Mutating a minibinder against bacterial ScpB

The target was ScpB, a subunit of the bacterial SMC-Scp complex.

Target sequence: MSNSLKLIIESLLFAASEPLAPRQIHALLPGNDLKEIKDVLQELKNEYEGMKRSFTIKEVAKGYQFRTLPRYRPYISKMLSTTPTRLSRAALETLAIIAYKQPAIRQEVERLRGVDVGGILRVLLKKGLIRIVGRKALPGRPIIYGTTGRFLEFFDLKDLSSLPTLKEIEELGVGEEEP

Starting binder sequence: MKKSRKERREEAKRLARSGDPDDRKEALRFYRDMAASGDFPDDYDPEELLMILAFLFLLFISQ

Backbone model:
């Protein structure tokens, strides 16, 4: 019953290649209440946290996903012979502005960066870290940019509220001379 | 008292993962100093990149 639902949801998370949101699971299991599914997900997450294994269930990109613990990343990377995704400093700078200022137009990004960002925007679009949200109601109808679900996955974020808050980072900027 | 850069980086990672706001501030200070030196890690770690991302935004809003 509820144990049966728990095992079903566990198997879905195990088989899934990307995070599963409660609504996605509900679409597969319409006979179960969405609240019931959310409760089971939290129960599973708590259970795996208590097991002290090499992996856990983590909330990422508004969904749930099995993830290995960070300390084992070097071993897993070696086995998979993967090259980590790298972002240049310029790409990170541009991404930072979009992440905190979204919805953002190219002009706003260029104003803060002090340089042309066309090439970097193309790179970030190609990597799927940003997306075109729409066009702003201004002369020229400039393209509006925002971040993606892949951005959330890339940074292991539950949602955008998990970004360090402006208050936290402003406190560091005010106190340049820390002992 | 005298910690290596590797030891300070590992402590910053632990602090960033703790969820405590004061620990996050301490981790941000390390990544602020790392970013100022231009010395980013070449083995990417999501929580480290997140702290660097936040610091880079701070640099732009403080101009």
């Amino acid at each position: 019953m509820s144990n049966s639902l728990k095992l079903i949801i566990e198997s879905l998370l195990f088989a899934a290649s990307e995070p599963l949101a409660p609504r996605q699971i509900h679409a597969l299991l319409p006979g179960n209440d969405l609240k019931e599914i959310k409760d089971v997900l939290q129960e599973l997450k708590n259970e795996y946290e208590g097991m002290k294994r090499s992996f856990t269930i983590k909330e990422v990109a508004k969904g749930y996903q099995f993830r290995t613990l960070p300390r084992y990343r070097p071993y897993i990377s070696k086995m998979l012979s993967t090259t980590p995704t790298r972002l240049s400093r310029a790409a990170l700078e541009t991404l930072a502005i979009i992440a905190y200022k979204q919805p953002a137009i190219r002009q706003e990004v260029e104003r803060l960066r002090g340089v042309d960002v066309g090439g970097i925007l193309r790179v970030l679009l190609k990597k799927g870290l940003i997306r075109i949200v729409g066009r702003k109601a201004l002369p020229g109808r400039p393209i509006i940019y925002g971040t993606t679900g892949r951005f959330l996955e890339f940074f292991d974020l539950k949602d955008l509220s998990s970004l360090p808050t402006l208050k936290e980072i402003e406190e560091l900027g005010v106190g340049e001379e820390e002992p | 008292m005298k910690k290596s850069r590797k030891e300070r980086r590992e402590e910053a990672k632990r602090l960033a993962r703790s969820g405590d706001p004061d620990d996050r501030k301490e981790a941000l200070r390390f990544y602020r100093d790392m970013a100022a030196s231009g010395d980013f890690p070449d083995d990417y770690d999501p929580e480290e990149l997140l702290m660097i991302l936040a610091f880079l935004f701070l640099l732009f809003i403080s101009q």

All structures and binding outcomes here were predicted from modeled interfaces, not measured.

1. Asp43Asn removed a negative charge from a binder loop residue that had no stable contact with the target. The mutation was predicted to be tolerated, with no real change, and the starting design remained the current lead. Asn43 made no lasting contact either, which probably explains why the charge mattered so little.

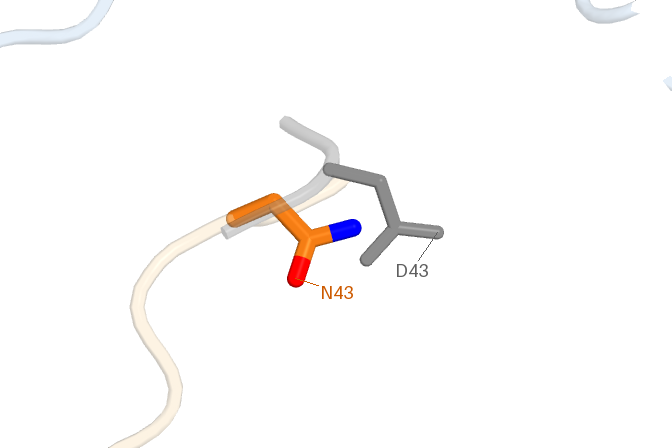
Asp43Asn is shown with the old side chain in gray and the new one in orange, while target residues, blue in these close-ups, are too distant to appear. Only one of the repeated predictions is pictured each time, with dashes for its possible hydrogen bonds; the text follows the consensus of the predictions, so the two can differ.

2. Leu58His put a more polar ring into the binder's third helix, where leucine lay against the target's Ile169 and Glu170. This mutant was predicted to be tolerated but no better, and was set aside. Histidine kept both partners, suggesting that this partly polar patch could accept either side chain.

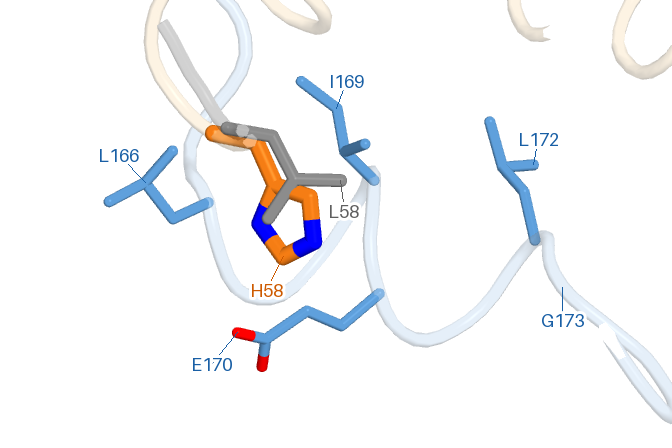
Leu58His is shown with target residues Leu166, Ile169, Glu170, Leu172 and Gly173.

3. Tyr44Ala removed an aromatic ring from the binder loop, at a position with no persistent target partner. Predicted binding hardly moved, so the mutation counted as tolerated and the current lead stood. Alanine also stayed free of steady contacts, and the ring had apparently contributed little to the interface.

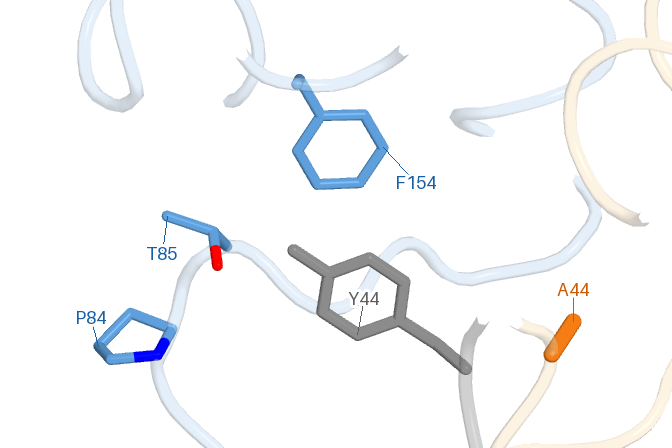
Tyr44Ala is shown with target residues Pro84, Thr85 and Phe154.

4. Pro46Arg placed a long, positive side chain at the start of the binder's third helix, where proline rested on the target's Arg73, Phe155 and Asp156. The change was predicted to be damaging and was dropped. The mutant could not be placed reliably on the target, so its contacts were unknown. Arginine may have been too bulky here, or repelled by Arg73.

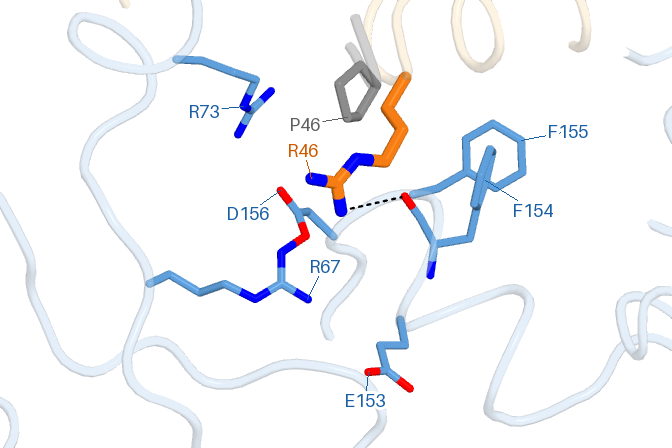
Pro46Arg is shown with target residues including Arg73, Phe155 and Asp156.

5. Leu49Val shortened a side chain in the binder's third helix that reached the target's Leu92, Phe154 and Phe155. The prediction was that this would be damaging, and leucine stayed. Valine held only Phe155, and the backbone of binder Asp42 lost its hydrogen bond to the target's Arg86. The shorter, branched side chain probably could not span this hydrophobic patch.

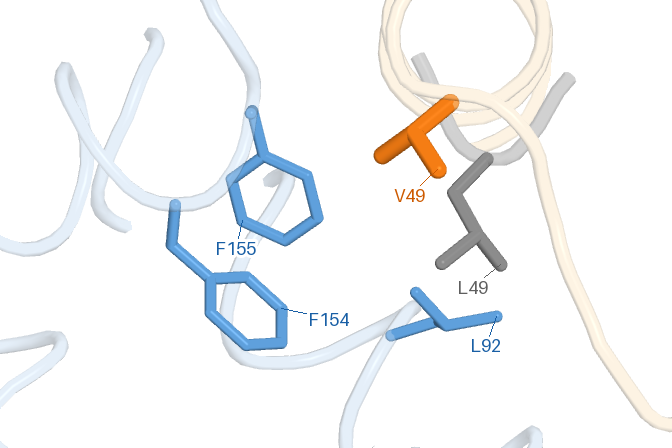
Leu49Val is shown with target residues Leu92, Phe154 and Phe155.

6. Asp45Thr + Pro46Gly altered the junction of the binder's loop and third helix. Asp45 had formed a salt bridge with the target's Arg73, and Pro46 had touched Arg73, Phe155 and Asp156. The pair was predicted to be severely damaging and was discarded. No trustworthy bound arrangement emerged. Losing the salt bridge while loosening the backbone may have unsettled the junction, but neither mutation could be blamed individually.

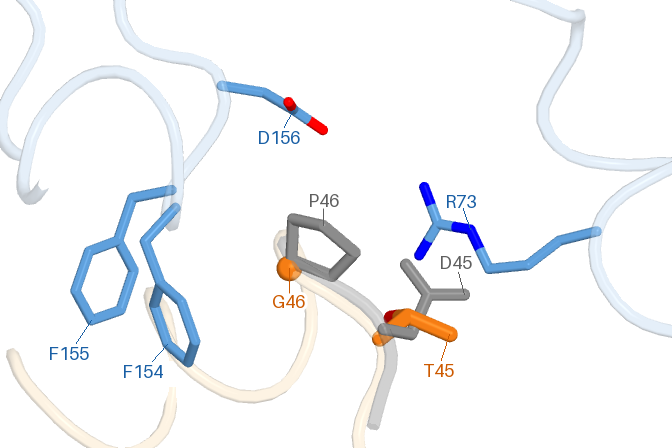
Asp45Thr + Pro46Gly is shown with target residues Arg73, Phe154, Phe155 and Asp156.

7. Leu59Phe enlarged a residue late in the binder's third helix that only grazed the target's Arg89. It was predicted to be advantageous, and this mutant became the current lead. Phe59 had no consistent target partner in this model, although binder Phe40 now packed against the target's Leu92. The contacts did not clearly explain the gain, which may have been indirect.

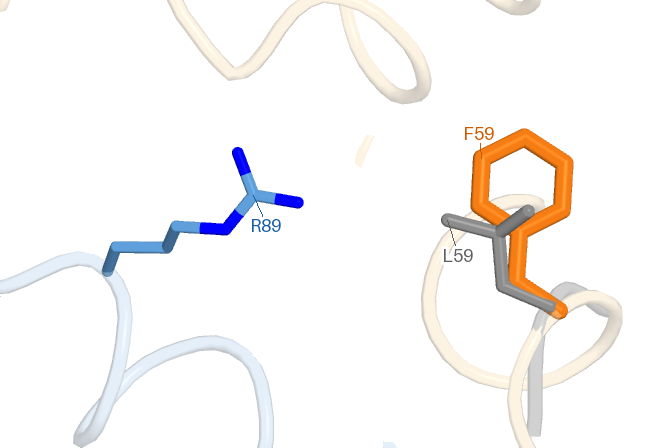
Leu59Phe is shown with the target's Arg89.

8. Leu49Ile changed the shape, but not the size, of a binder side chain that lay on the target's Phe154 and Phe155 in the current lead. Isoleucine was predicted to be damaging and was not kept. It retained only Phe155, and binder Leu53 lost touch with the target's Leu95, though binder Tyr44 gained Thr85. Isoleucine and valine both branch next to the backbone, so leucine's more distant branch probably fitted this site better.

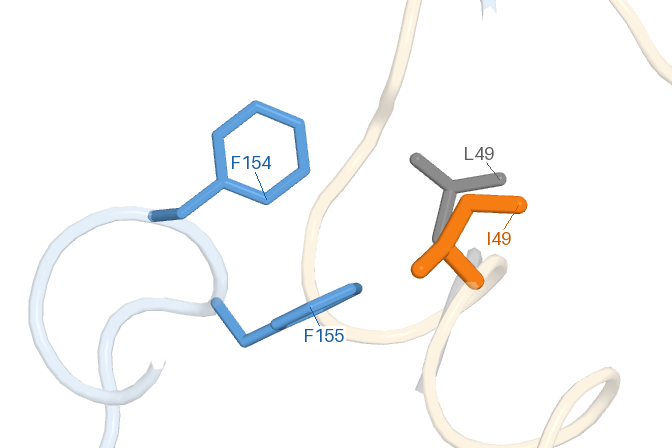
Leu49Ile is shown with target residues Phe154 and Phe155.

9. Arg32Ile + Ala35Lys changed the binder's second helix. Arg32 had hydrogen-bonded to the backbone of the target's Leu172, while Ala35 had just brushed its Arg89. Together they were predicted to be highly damaging, and the current lead was retained. The binding geometry was too uncertain to assign contacts. Isoleucine's side chain cannot donate a hydrogen bond, and lysine may have been repelled by Arg89, so either or both could have been responsible.

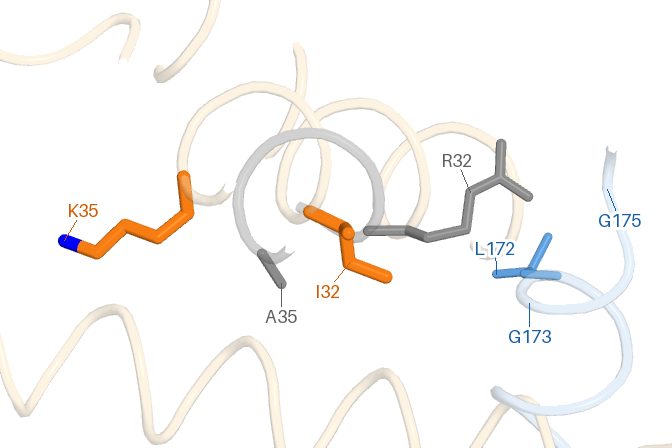
Arg32Ile + Ala35Lys is overlaid on the earlier design's pose, with target residues Leu172, Gly173 and Gly175.

10. Leu56Tyr introduced a large ring into the binder's third helix, where leucine met the target's Leu92 and Glu93. The mutation was predicted to be tolerated, without benefit, so Leu56 remained. Tyrosine preserved both contacts and also reached the target's Arg89. There seemed to be room for a bigger residue, but touching more of the target did not by itself improve the prediction.

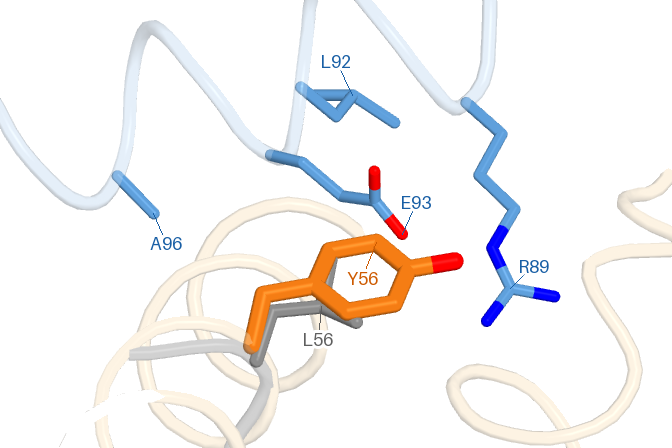
Leu56Tyr is shown with target residues Arg89, Leu92, Glu93 and Ala96.

11. Leu50Ala trimmed a side chain in the binder's third helix that packed against the target's Phe155, Leu157 and Pro164. The smaller residue was predicted to be advantageous and joined Phe59 in the current lead. Alanine only skimmed those residues and the target's Leu163, while binder Leu49 lost Phe154. These lighter contacts did not account for the improvement. One possibility was that less bulk let the helix settle more comfortably in this particular design.

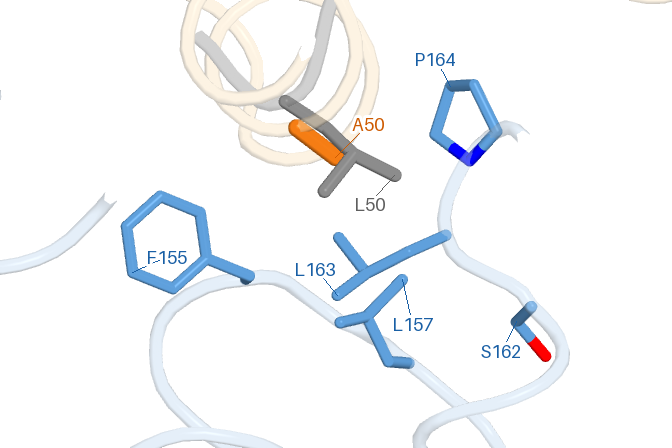
Leu50Ala is shown with target residues Phe155, Leu157, Ser162, Leu163 and Pro164.

12. Pro46Gly + Phe60Leu changed both ends of the binder's third helix. Pro46 had rested on the target's Phe155 and Asp156, and Phe60 on its Glu93, Ile97, Leu112 and Arg113. This combination was predicted to be advantageous, and both mutations entered the current lead. The backbone of Gly46 hydrogen-bonded to Asp156, while Leu60 kept only Glu93 and Ile97. Binder Asp45 also came near the similarly charged Asp156. Unlike proline, glycine has a backbone NH to donate, which may have helped, but the credit could not be divided between the mutations. The contrast with mutant 6 suggested that Gly46 depended on the surrounding sequence.

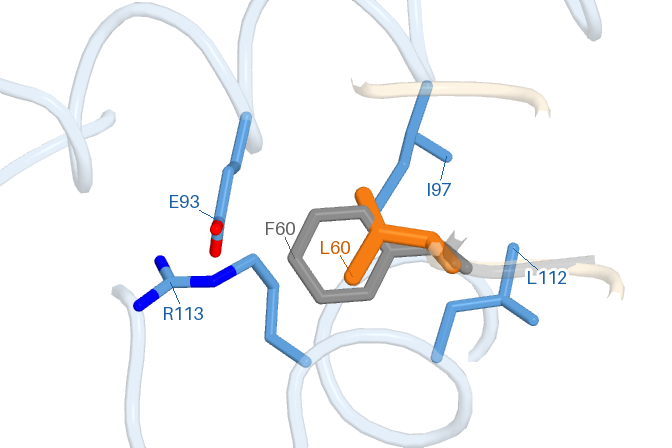
Phe60Leu is shown with target residues Glu93, Ile97, Leu112 and Arg113.

13. Phe40Tyr added a hydroxyl to a ring in the binder loop that leaned on the target's Leu92. With predicted binding essentially level, the mutation was tolerated but not adopted. Tyrosine made only glancing contact with Leu92, so close packing at this spot appeared to be dispensable.

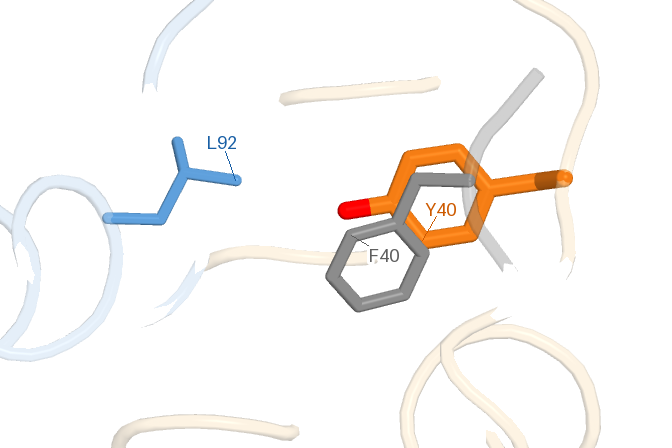
Phe40Tyr is shown with the target's Leu92, with the previous binder overlaid on the new pose.

14. Leu28Ile moved the branch point of a side chain in the binder's second helix that touched the target's Glu168 and Leu172. It was predicted to be damaging, leaving the current lead in place. Isoleucine kept only Leu172. Binder Arg32 also lost the target's Val174 and Gly175, and binder Phe55 lost Leu172, although binder Met51 gained Pro164. The altered shape probably disturbed how both binder helices met this stretch of the target.

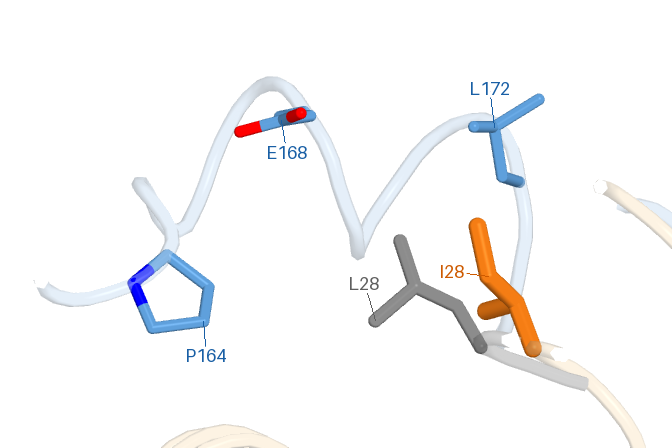
Leu28Ile is shown with target residues Pro164, Glu168 and Leu172.

15. Leu53Gln + Phe55Met altered the middle of the binder's third helix. Leu53 had nestled among the target's Leu92, Leu95, Ala96, Phe151 and Phe155, while Phe55 had covered its Ile169 and Leu172. The mutant was predicted to be very damaging and was rejected. Gln53 kept its partners except Leu92, and Met55 kept both of its own, but binder Arg29, Arg32 and Asp42 lost packing contacts. Burying a polar amide in a hydrophobic pocket was the likeliest cost, though a contribution from Met55 could not be excluded.

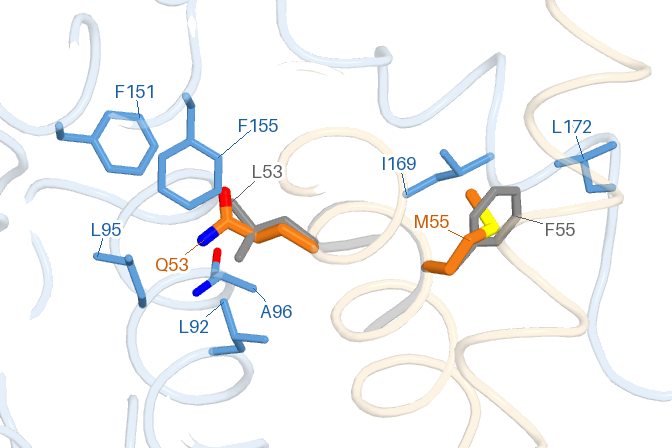
Leu53Gln + Phe55Met is shown with target residues Leu92, Leu95, Ala96, Phe151, Phe155, Ile169 and Leu172.

16. Ala50Leu restored the original residue in the binder's third helix, where alanine now packed on the target's Phe155. The reversal was predicted to be tolerated, with no clear difference, and Ala50 was kept. Leucine reached the target's Leu157, Ser162 and Leu163, and binder Leu49 gained Phe151. Gly46 lost its hydrogen bond to the target's Asp156, but Asp45 also moved away from that like charge. These shifts may have canceled out, and alanine's earlier advantage seemed to depend on context.

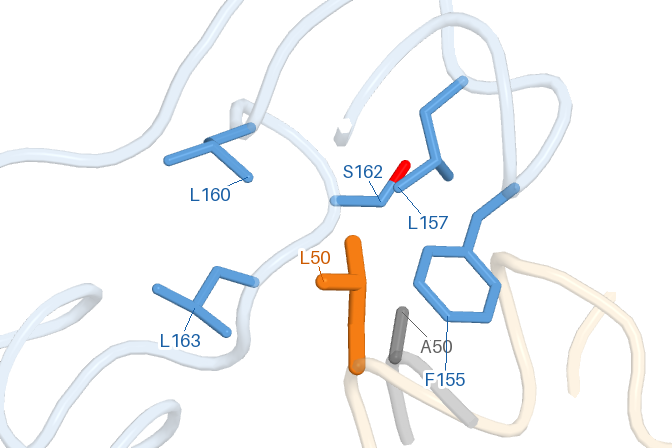
Ala50Leu is shown with target residues Phe155, Leu157, Leu160, Ser162 and Leu163.

The best design was mutant 12, carrying Pro46Gly + Leu50Ala + Leu59Phe + Phe60Leu. It was predicted to bind far better than the starting design, through a confidently modeled interface.

Final binder sequence: MKKSRKERREEAKRLARSGDPDDRKEALRFYRDMAASGDFPDDYDGEELAMILAFLFLFLISQ

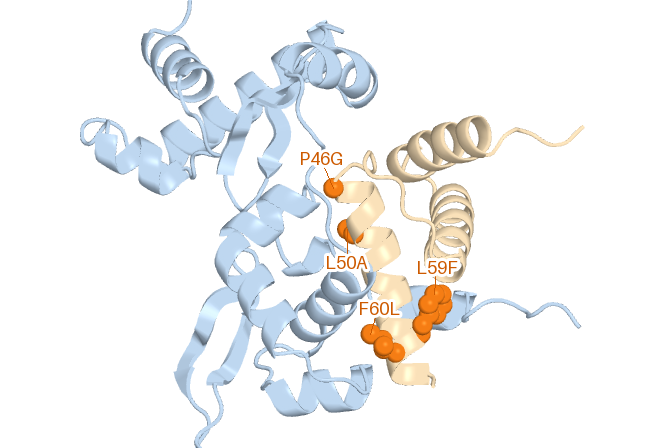
The final complex is shown with the target in pale blue, the binder in pale orange and the side chains that differ from the start as orange spheres.

Against ScpB, the predictions favored a largely hydrophobic third helix. Binder Leu53 filled the pocket around the target's Leu95, Ala96, Phe151 and Phe155, with binder Leu49 alongside on Phe155. Binder Phe57, which was never varied, lay against the target's Ala96, Ile97, Tyr100, Lys101 and Leu166. Binder Leu28, Phe55 and Leu58 covered the target's stretch from Glu168 to Val174, where Phe59 also made contact in the final model. Around this core, binder Arg24, Asp42 and Glu47 formed salt bridges with the target's Glu168, Arg86 and Lys58, respectively, and binder Arg32 hydrogen-bonded to the backbone of the target's Leu172.

On the binder, the predictions favored leucine at 28 and 49, phenylalanine at 59 and a compact residue at 46, with glycine succeeding there in the company of Leu60. Position 50 accepted alanine or leucine in the final setting, and positions 40, 43, 44, 56 and 58 each tolerated the substitution tried. The changes to avoid were isoleucine at 28, isoleucine or valine at 49, and arginine at 46. On the less certain evidence of paired mutations, the predictions also argued against a polar residue at 53, lysine at 35, and the loss of Arg32 or Asp45.